# Designing a minibinder for a bacterial flavodoxin-like domain-containing protein

Target: MNKVNIVYYTFTGNTLRMVKAFEKGLQEAGVPFKSYSVVELKNDDEAFDCEILALASPANQTEAIEKEYFQPFMKRNAERFKDKKIYLFGTFGWGTGLYMSHWIKEVEELGAKIVELPMACKGSPNSETKEKLQEIAKKIATM

Starting binder: QVRVFKTLREVAREALKYEALLVSMTYRDGKIIFIWEREDGSRFPVAMKADEKTFQRVKREYGFQ

Predicted structure:
Amino acid sequence: MNKVNIVYYTFTGNTLRMVKAFEKGLQEAGVPFKSYSVVELKNDDEAFDCEILALASPANQTEAIEKEYFQPFMKRNAERFKDKKIYLFGTFGWGTGLYMSHWIKEVEELGAKIVELPMACKGSPNSETKEKLQEIAKKIATM
Amino acid sequence: QVRVFKTLREVAREALKYEALLVSMTYRDGKIIFIWEREDGSRFPVAMKADEKTFQRVKREYGFQ
């Protein structure tokens, strides 16, 4: 079973709802996990102390992850992503979720290993989206 | 009484206590008034001191058009 940490940004609450669904899946699998708001994160080393790092960011407009906290987090930790097993999810307000395609490309260029198909949700997650995140979390925990 | 903060960080921290969703924002009397909704449907305001230029930027950034 895998130790999973989560780093997330949320302001409107939509991404937090996704994070809570993912955490519920980890809880059901019985694995250790810890969640960190990137806004309040003081020590990146603690966030990276895991076998799998889940990253949750809303879109910044349509083409990128959140600009003020998450982009700098990715940049200052760029070398830590080489060979790191990760999962990506988040929410977007408009458009088609293009930001997730760009984020996938970015992390793969850093050498990260994406362990399951990333999830980009428009607006607030519905019950189907929450159930899928719970299922993905359990799969990640036991892989 | 509406809690009034100076930063978006403080507003978010207050709303995160309740795992609420942001449902609207308006600008009045030098403040952004954020309305938040809990899972039970109840709503509460949290405010931030700001000028109108900041309000328009925050509104666009979080998709409230």
């Amino acid at each position: 079973m895998n130790k999973v940490n989560i780093v997330y940004y949320t302001f409107t609450g939509n991404t937090l709802r996704m994070v809570k669904a993912f955490e519920k899946g980890l809880q059901e699998a019985g694995v250790p996990f810890k969640s960190y708001s990137v806004v309040e994160l003081k020590n990146d080393d603690e966030a990276f102390d895991c076998e799998i790092l889940a990253l949750a960011s809303p879109a910044n407009q349509t083409e990128a992850i959140e600009k003020e906290y998450f982009q700098p987090f990715m940049k200052r930790n760029a070398e830590r992503f080489k060979d790191k097993k990760i999962y990506l999810f988040g929410t977007f307000g408009w458009g088609t979720g293009l930001y997730m395609s760009h984020w996938i490309k970015e992390v793969e260029e850093l050498g990260a290993k994406i362990v399951e198909l990333p999830m980009a949700c428009k607006g607030s997650p519905n019950s189907e989206t929450k159930e899928k995140l719970q299922e993905i979390a359990k799969k990640i925990a036991t892989m | 009484q509406v809690r009034v903060f100076k930063t978006l960080r403080e507003v978010a921290r207050e709303a995160l206590k309740y795992e609420a969703l942001l449902v609207s924002m308006t600008y009045r009397d030098g403040k952004i008034i954020f309305i938040w909704e809990r899972e039970d449907g109840s709503r509460f305001p949290v405010a931030m001191k700001a000028d109108e230029k900041t309000f328009q930027r925050v509104k666009r950034e979080y998709g409230f058009q």

Every structure and change in binding described here comes from computation, with nothing measured in a lab.

## The first helix and the aromatic contacts

Is the R9->E candidate predicted to strengthen or weaken binding to the target?

Neither; predicted binding stays about the same, and the starting design remains the incumbent. R9, in the binder's first helix, lies against target V39 and Y69 and hydrogen-bonds to Y69. Glutamate reverses its charge, but the candidate cannot be placed reliably, so the tie says little about what this position prefers.

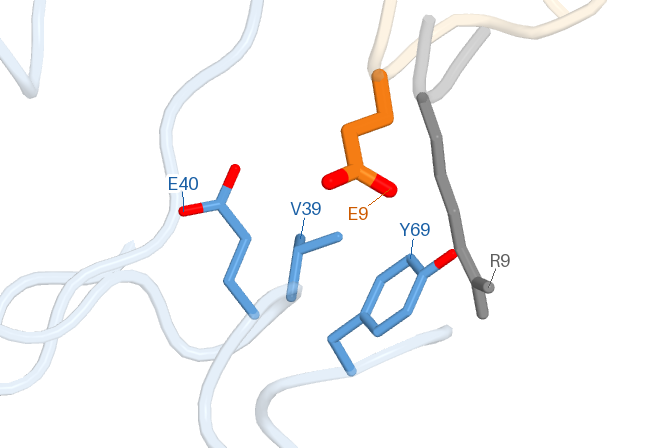
R9->E near target V39, E40 and Y69, with the old side chain gray, the new one orange and target residues blue. Here and below, any dashes link polar atoms that lie close in one sampled model; only those that persist from model to model count as bonds in the text.

Does L8->K/R9->Q/Y62->F reduce the binder's affinity for the target?

No, predicted affinity rises sharply, and this candidate becomes the incumbent. Binder K8 keeps leucine's contact with target F11 and adds a salt bridge to target E68, while Q9 preserves arginine's contacts. In the second helix, F62 still rests on target F11 and T12, but packs against target Y9 where tyrosine made a hydrogen bond. The new charge pair and the less polar ring could both help, though their effects cannot be separated.

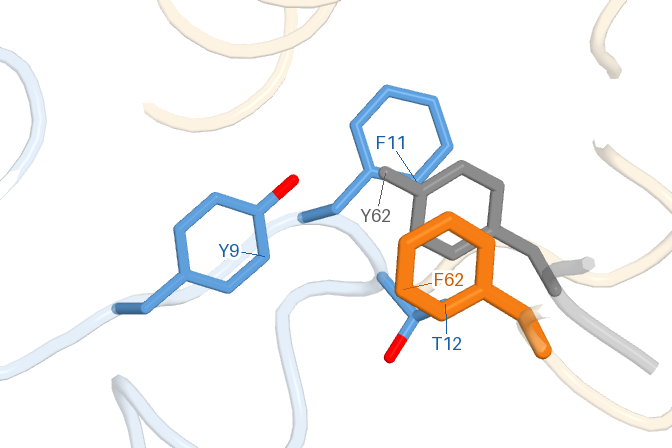
Y62->F beside target Y9, F11 and T12.

## The first strand and the loop before it

Is the L21->D candidate worse at binding the target than the incumbent?

Yes, it is predicted to be far worse. L21, in the binder's first strand, packs against target G13, N14 and R17. Aspartate replaces that nonpolar surface with a short, charged group, which may be costly in this setting, but there is no dependable model of the complex to confirm it.

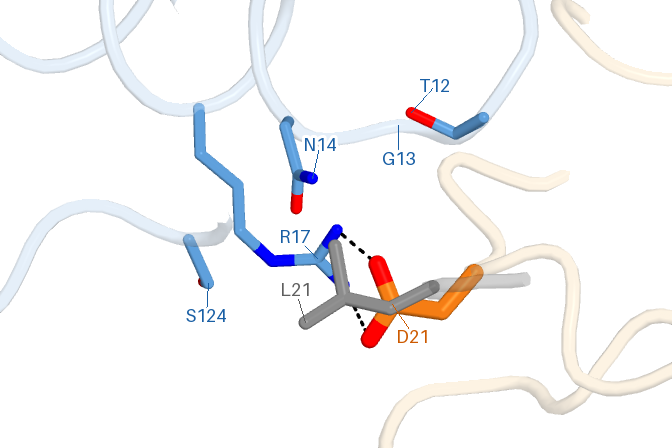
L21->D with target T12, G13, N14, R17 and S124.

In the predictions, does E19->R/L21->Q/F62->L hurt or help binding?

It hurts. Binder loop residue 19 keeps its backbone hydrogen bond to target R17 and now touches target L16, but arginine puts a positive charge near target K20. Binder Q21 still packs on R17 and hydrogen-bonds to target N14 and S124, while L62 keeps target F11 and T12 but loses Y9. Elsewhere, binder L16 loses its packing, and contacts form with target F11 and W94. Charge repulsion and the missing ring are plausible causes, though neither is tested alone.

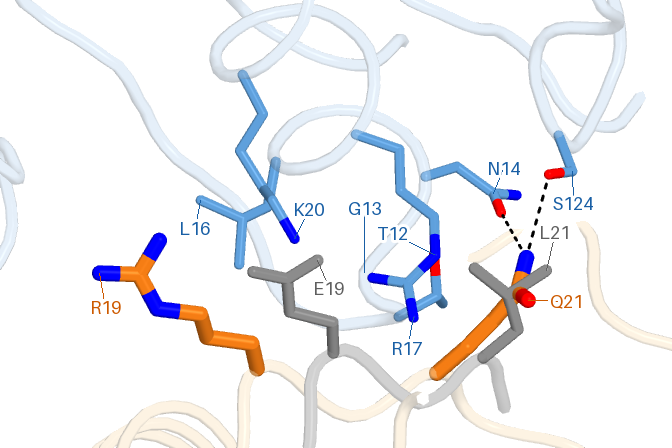
L21->Q and E19->R near target N14, L16, R17, K20 and S124.

Is the Q9->A/L21->D/V58->L candidate predicted to strengthen or weaken binding?

It is predicted to strengthen it, and takes over as the incumbent. Binder D21 trades leucine's packing for a salt bridge with target R17. A9 still touches target Y69, without the hydrogen bond or the contact with target V39. Position 58, in the second helix, makes no lasting target contact before or after. Binder V11 and W36 also settle against target F11, and binder E19 against target L16.

Since L21->D fares so badly alone, its value evidently depends on its companions. Alanine and leucine both favor helices and might steady the binder enough for the salt bridge to form, but that is an inference.

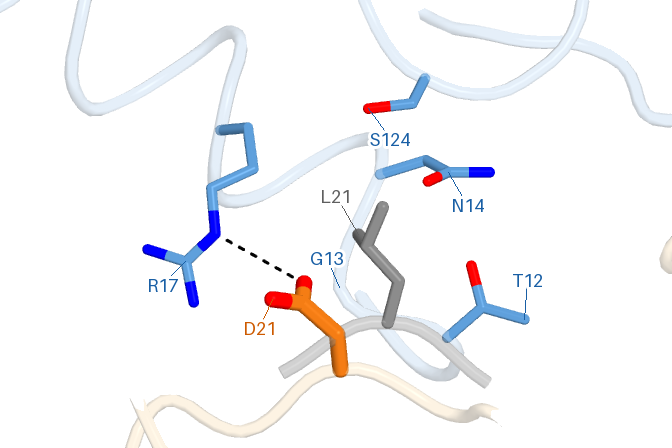
L21->D shown with target T12, G13, N14, R17 and S124.

Does E19->Q reduce the binder's affinity for the target?

Yes, predicted affinity decreases. Binder E19 lies against target L16, hydrogen-bonds through its backbone to target R17 and forms a salt bridge with target K20. Glutamine, similar in size but neutral, retains only the L16 contact. This suggests that the negative charge helps hold the loop against a basic stretch of target helix.

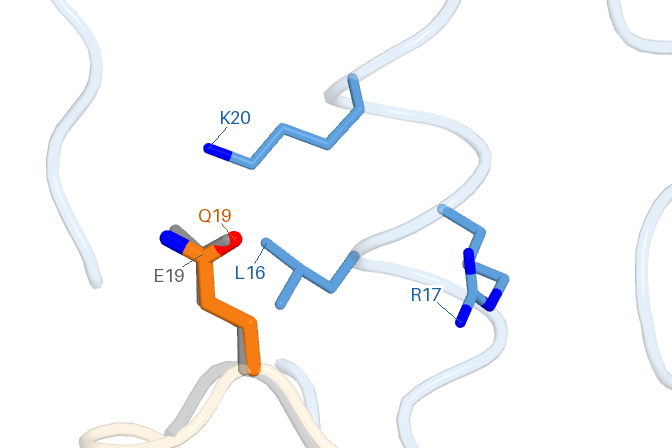
E19->Q beside target L16, R17 and K20.

## The second strand and the second helix

Is the F34->M candidate a worse binder than the incumbent?

Yes, much worse in the prediction. F34, in the binder's second strand, packs against target F11. Methionine is also hydrophobic, but it is flexible and lacks a flat face. The candidate's placement is uncertain, so a need for ring-to-ring packing is a likely explanation rather than a demonstrated one.

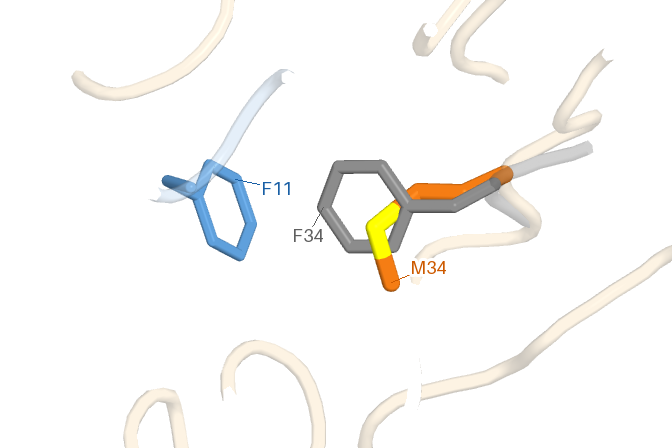
F34->M next to target F11.

Is R57->K/R60->D/E61->Y expected to hurt or help binding?

It is expected to hurt badly. All three mutations lie in the binder's second helix. R57 only grazes target Q61, R60 packs on target W94 and bonds to it through the backbone, and E61 packs on target N60 and Q61, hydrogen-bonding to the latter. Aspartate may be too short to cover W94, and tyrosine may fit the polar site poorly. No convincing bound arrangement emerges to tell these apart.

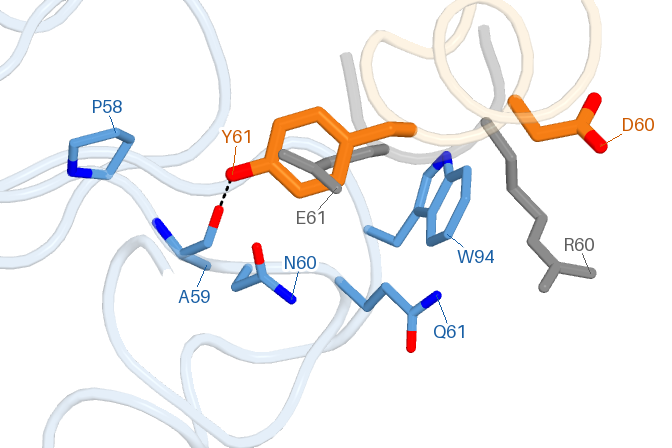
E61->Y and R60->D near target N60, Q61 and W94.

Is the R57->H candidate predicted to strengthen or weaken binding?

It is predicted to weaken it. Histidine engages target Q61 more than arginine does, packing against it and forming a hydrogen bond, and binder E39 gains a salt bridge to target R17. However, binder E61 loses its hold on target N60 and Q61. H57 seems to displace a more useful neighbor, so a new contact must be weighed against those it costs.

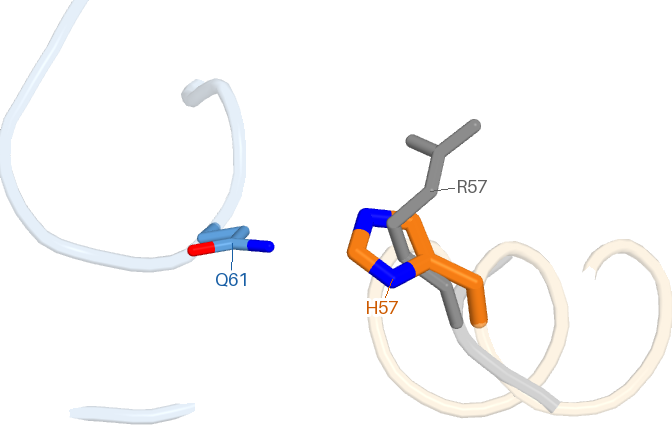
R57->H beside target Q61.

Does W36->Y reduce the binder's affinity for the target?

No, predicted affinity increases, making this the new incumbent. W36, in the binder's second strand, packs against target F11 and T12. The smaller tyrosine gives up that packing and hydrogen-bonds to the backbone of F11. A well-placed hydroxyl appears to be worth more here than bulk, perhaps because other binder residues already surround the F11 ring.

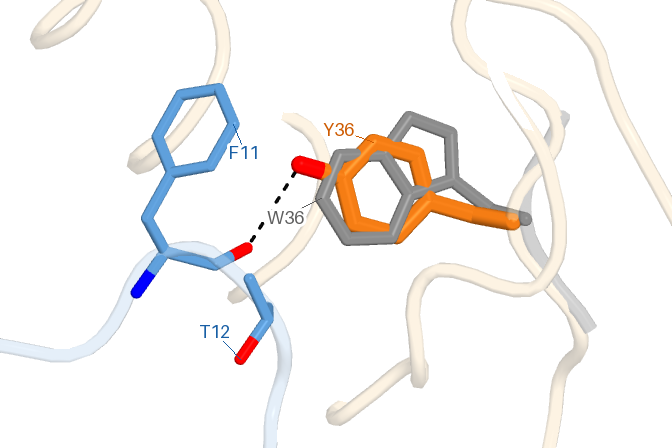
W36->Y with target F11 and T12.

## Across from the target's helix

Is the K8->L/L16->E/D21->R candidate worse at binding than the incumbent?

Yes, it is predicted to be far worse, with no trustworthy pose. Binder K8 packs on target F11, which leucine also does in the starting design. Binder L16, in the first helix, lightly brushes target Y8, T10, L16, S37 and E40, so glutamate would bring a negative charge near E40. Binder R21 would turn the salt bridge with target R17 into a meeting of like charges. Either repulsion could contribute.

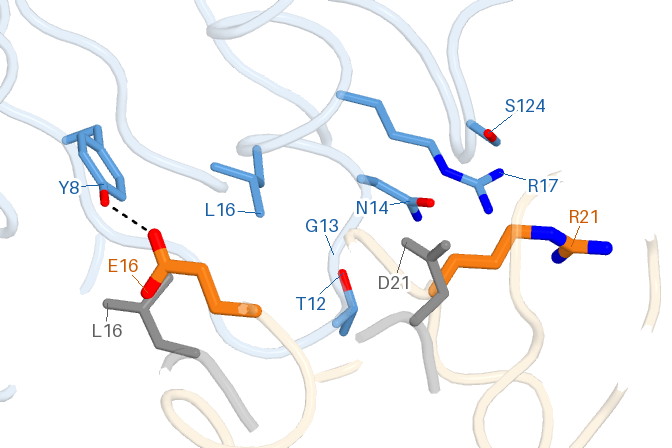
D21->R and L16->E near target Y8, L16 and R17.

In the predictions, does L16->Y/D21->R/R38->M hurt or help binding?

It hurts greatly, and the binder's position is again unresolved. Tyrosine adds bulk where binder L16 only skims the target, and R38, in the second strand, has no regular target contact to lose. Like the previous candidate, this one removes the acidic partner of target R17. That makes D21->R a suspect, although both candidates also change binder L16.

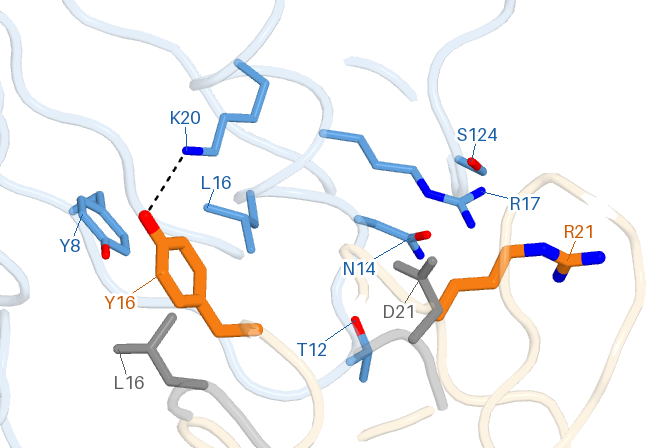
L16->Y and D21->R near target Y8, L16, R17 and K20.

## The third strand

Is the K49->P candidate predicted to strengthen or weaken binding?

It is predicted to strengthen it, and becomes the incumbent. Position 49, in the binder's third strand, has no sustained target contact as either residue. Elsewhere, binder L16 now packs against target Y8, and binder E61 adds a hydrogen bond to the backbone of target Q61. Proline restricts the backbone and may subtly reposition the binder, but local contacts do not explain the gain.

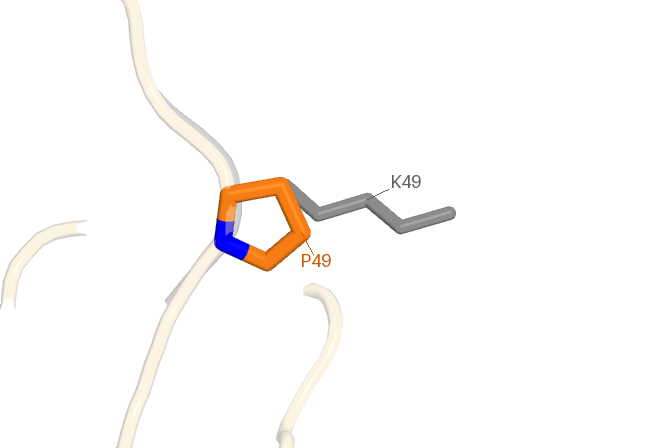
K49->P, with no target residue close enough to be drawn.

## Charged residues around the interface

Does R13->E/R60->E/F62->L reduce the binder's affinity for the target?

Yes, predicted affinity falls steeply. R13, in the binder's first helix, packs on target V39 and hydrogen-bonds to its backbone. A charged glutamate cannot donate such a bond and would sit near target E40. The other mutations remove the arginine lying on target W94 and the ring against target F11 and T12. Without a reliable complex, none can be singled out.

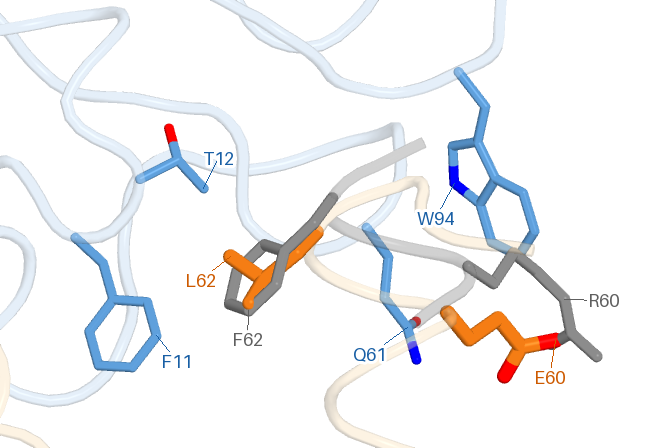
F62->L and R60->E near target F11, T12, Q61 and W94.

Is the R13->E/A20->I/E61->F candidate a worse binder than the incumbent?

Yes, the prediction is far worse and gives no clear binding arrangement. The arginine that bonds to target V39 is removed again. Binder loop residue A20 sits just at the edge of target T12, G13 and R17, where isoleucine might be crowded. Phenylalanine cannot make binder E61's side-chain hydrogen bonds to target Q61. Each is a possible cause.

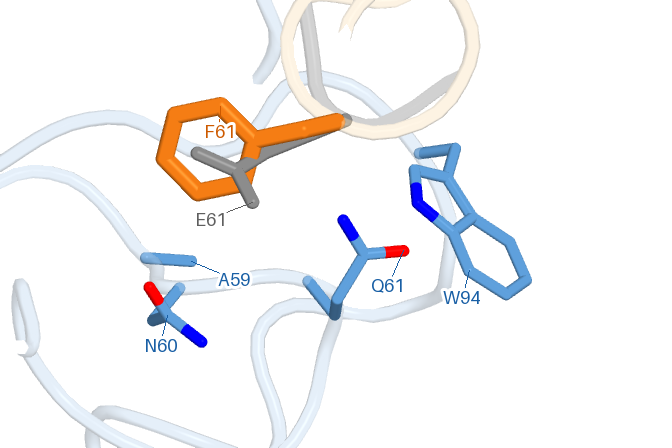
E61->F laid onto the incumbent's pose, near target A59, N60, Q61 and W94.

Is E19->D expected to hurt or help binding?

It is expected to hurt severely. Aspartate keeps the charge but is one carbon shorter, and may be unable to touch target L16 and pair with target K20 as binder E19 does. The pose is too uncertain to check. Taken with the glutamine result, this suggests that both charge and reach matter.

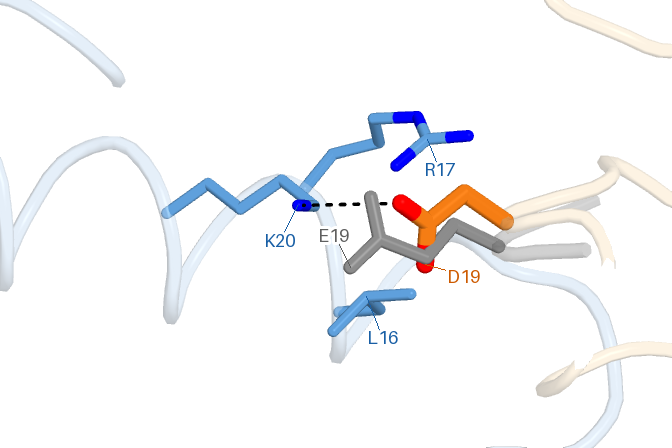
E19->D beside target L16, R17 and K20.

## What this target wants from a binder

The best design is the K49->P candidate, which has a confidently modelled interface and is predicted to bind far better than the start. It carries L8->K/R9->A/L21->D/W36->Y/K49->P/V58->L/Y62->F.

Final binder: QVRVFKTKAEVAREALKYEADLVSMTYRDGKIIFIYEREDGSRFPVAMPADEKTFQRLKREFGFQ

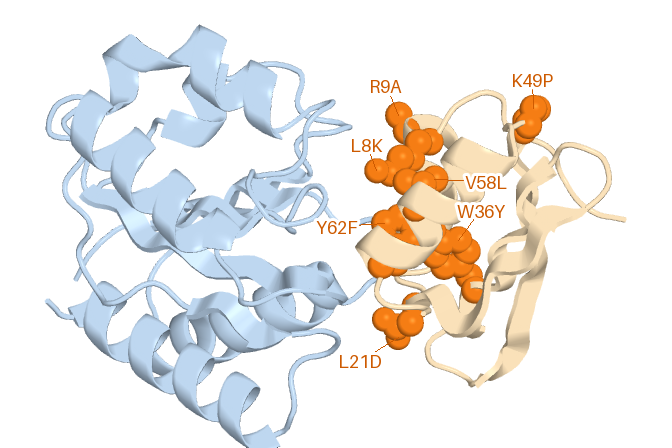
The final complex, with the target pale blue, the binder pale orange and side chains that differ from the start as orange spheres.

The predictions favor a nonpolar pocket around target F11, built from binder V11, A12, F34, F62 and the stem of K8. A ring is preferred at 34, and tyrosine at 36 to bond with the target's backbone. Binder L22 pairs backbone to backbone with neighboring target T12.

Opposite target R17 and K20, they favor acidic residues: glutamate specifically at binder position 19, joined by E39 and D21, though D21 is favored only alongside other mutations. Around the edges, binder A9 suffices against target Y69, R13 holds target V39, L16 meets target Y8 and L16, R60 covers target W94, and E61 engages target N60 and Q61.

The clearest things to avoid are shortening or neutralizing binder E19, replacing F34 with methionine, and putting histidine at 57. On evidence from combined mutations only, the predictions also disfavor positive charges at binder positions 19 and 21, acids at 13, 16 and 60, aromatics at 61 and leucine at 62.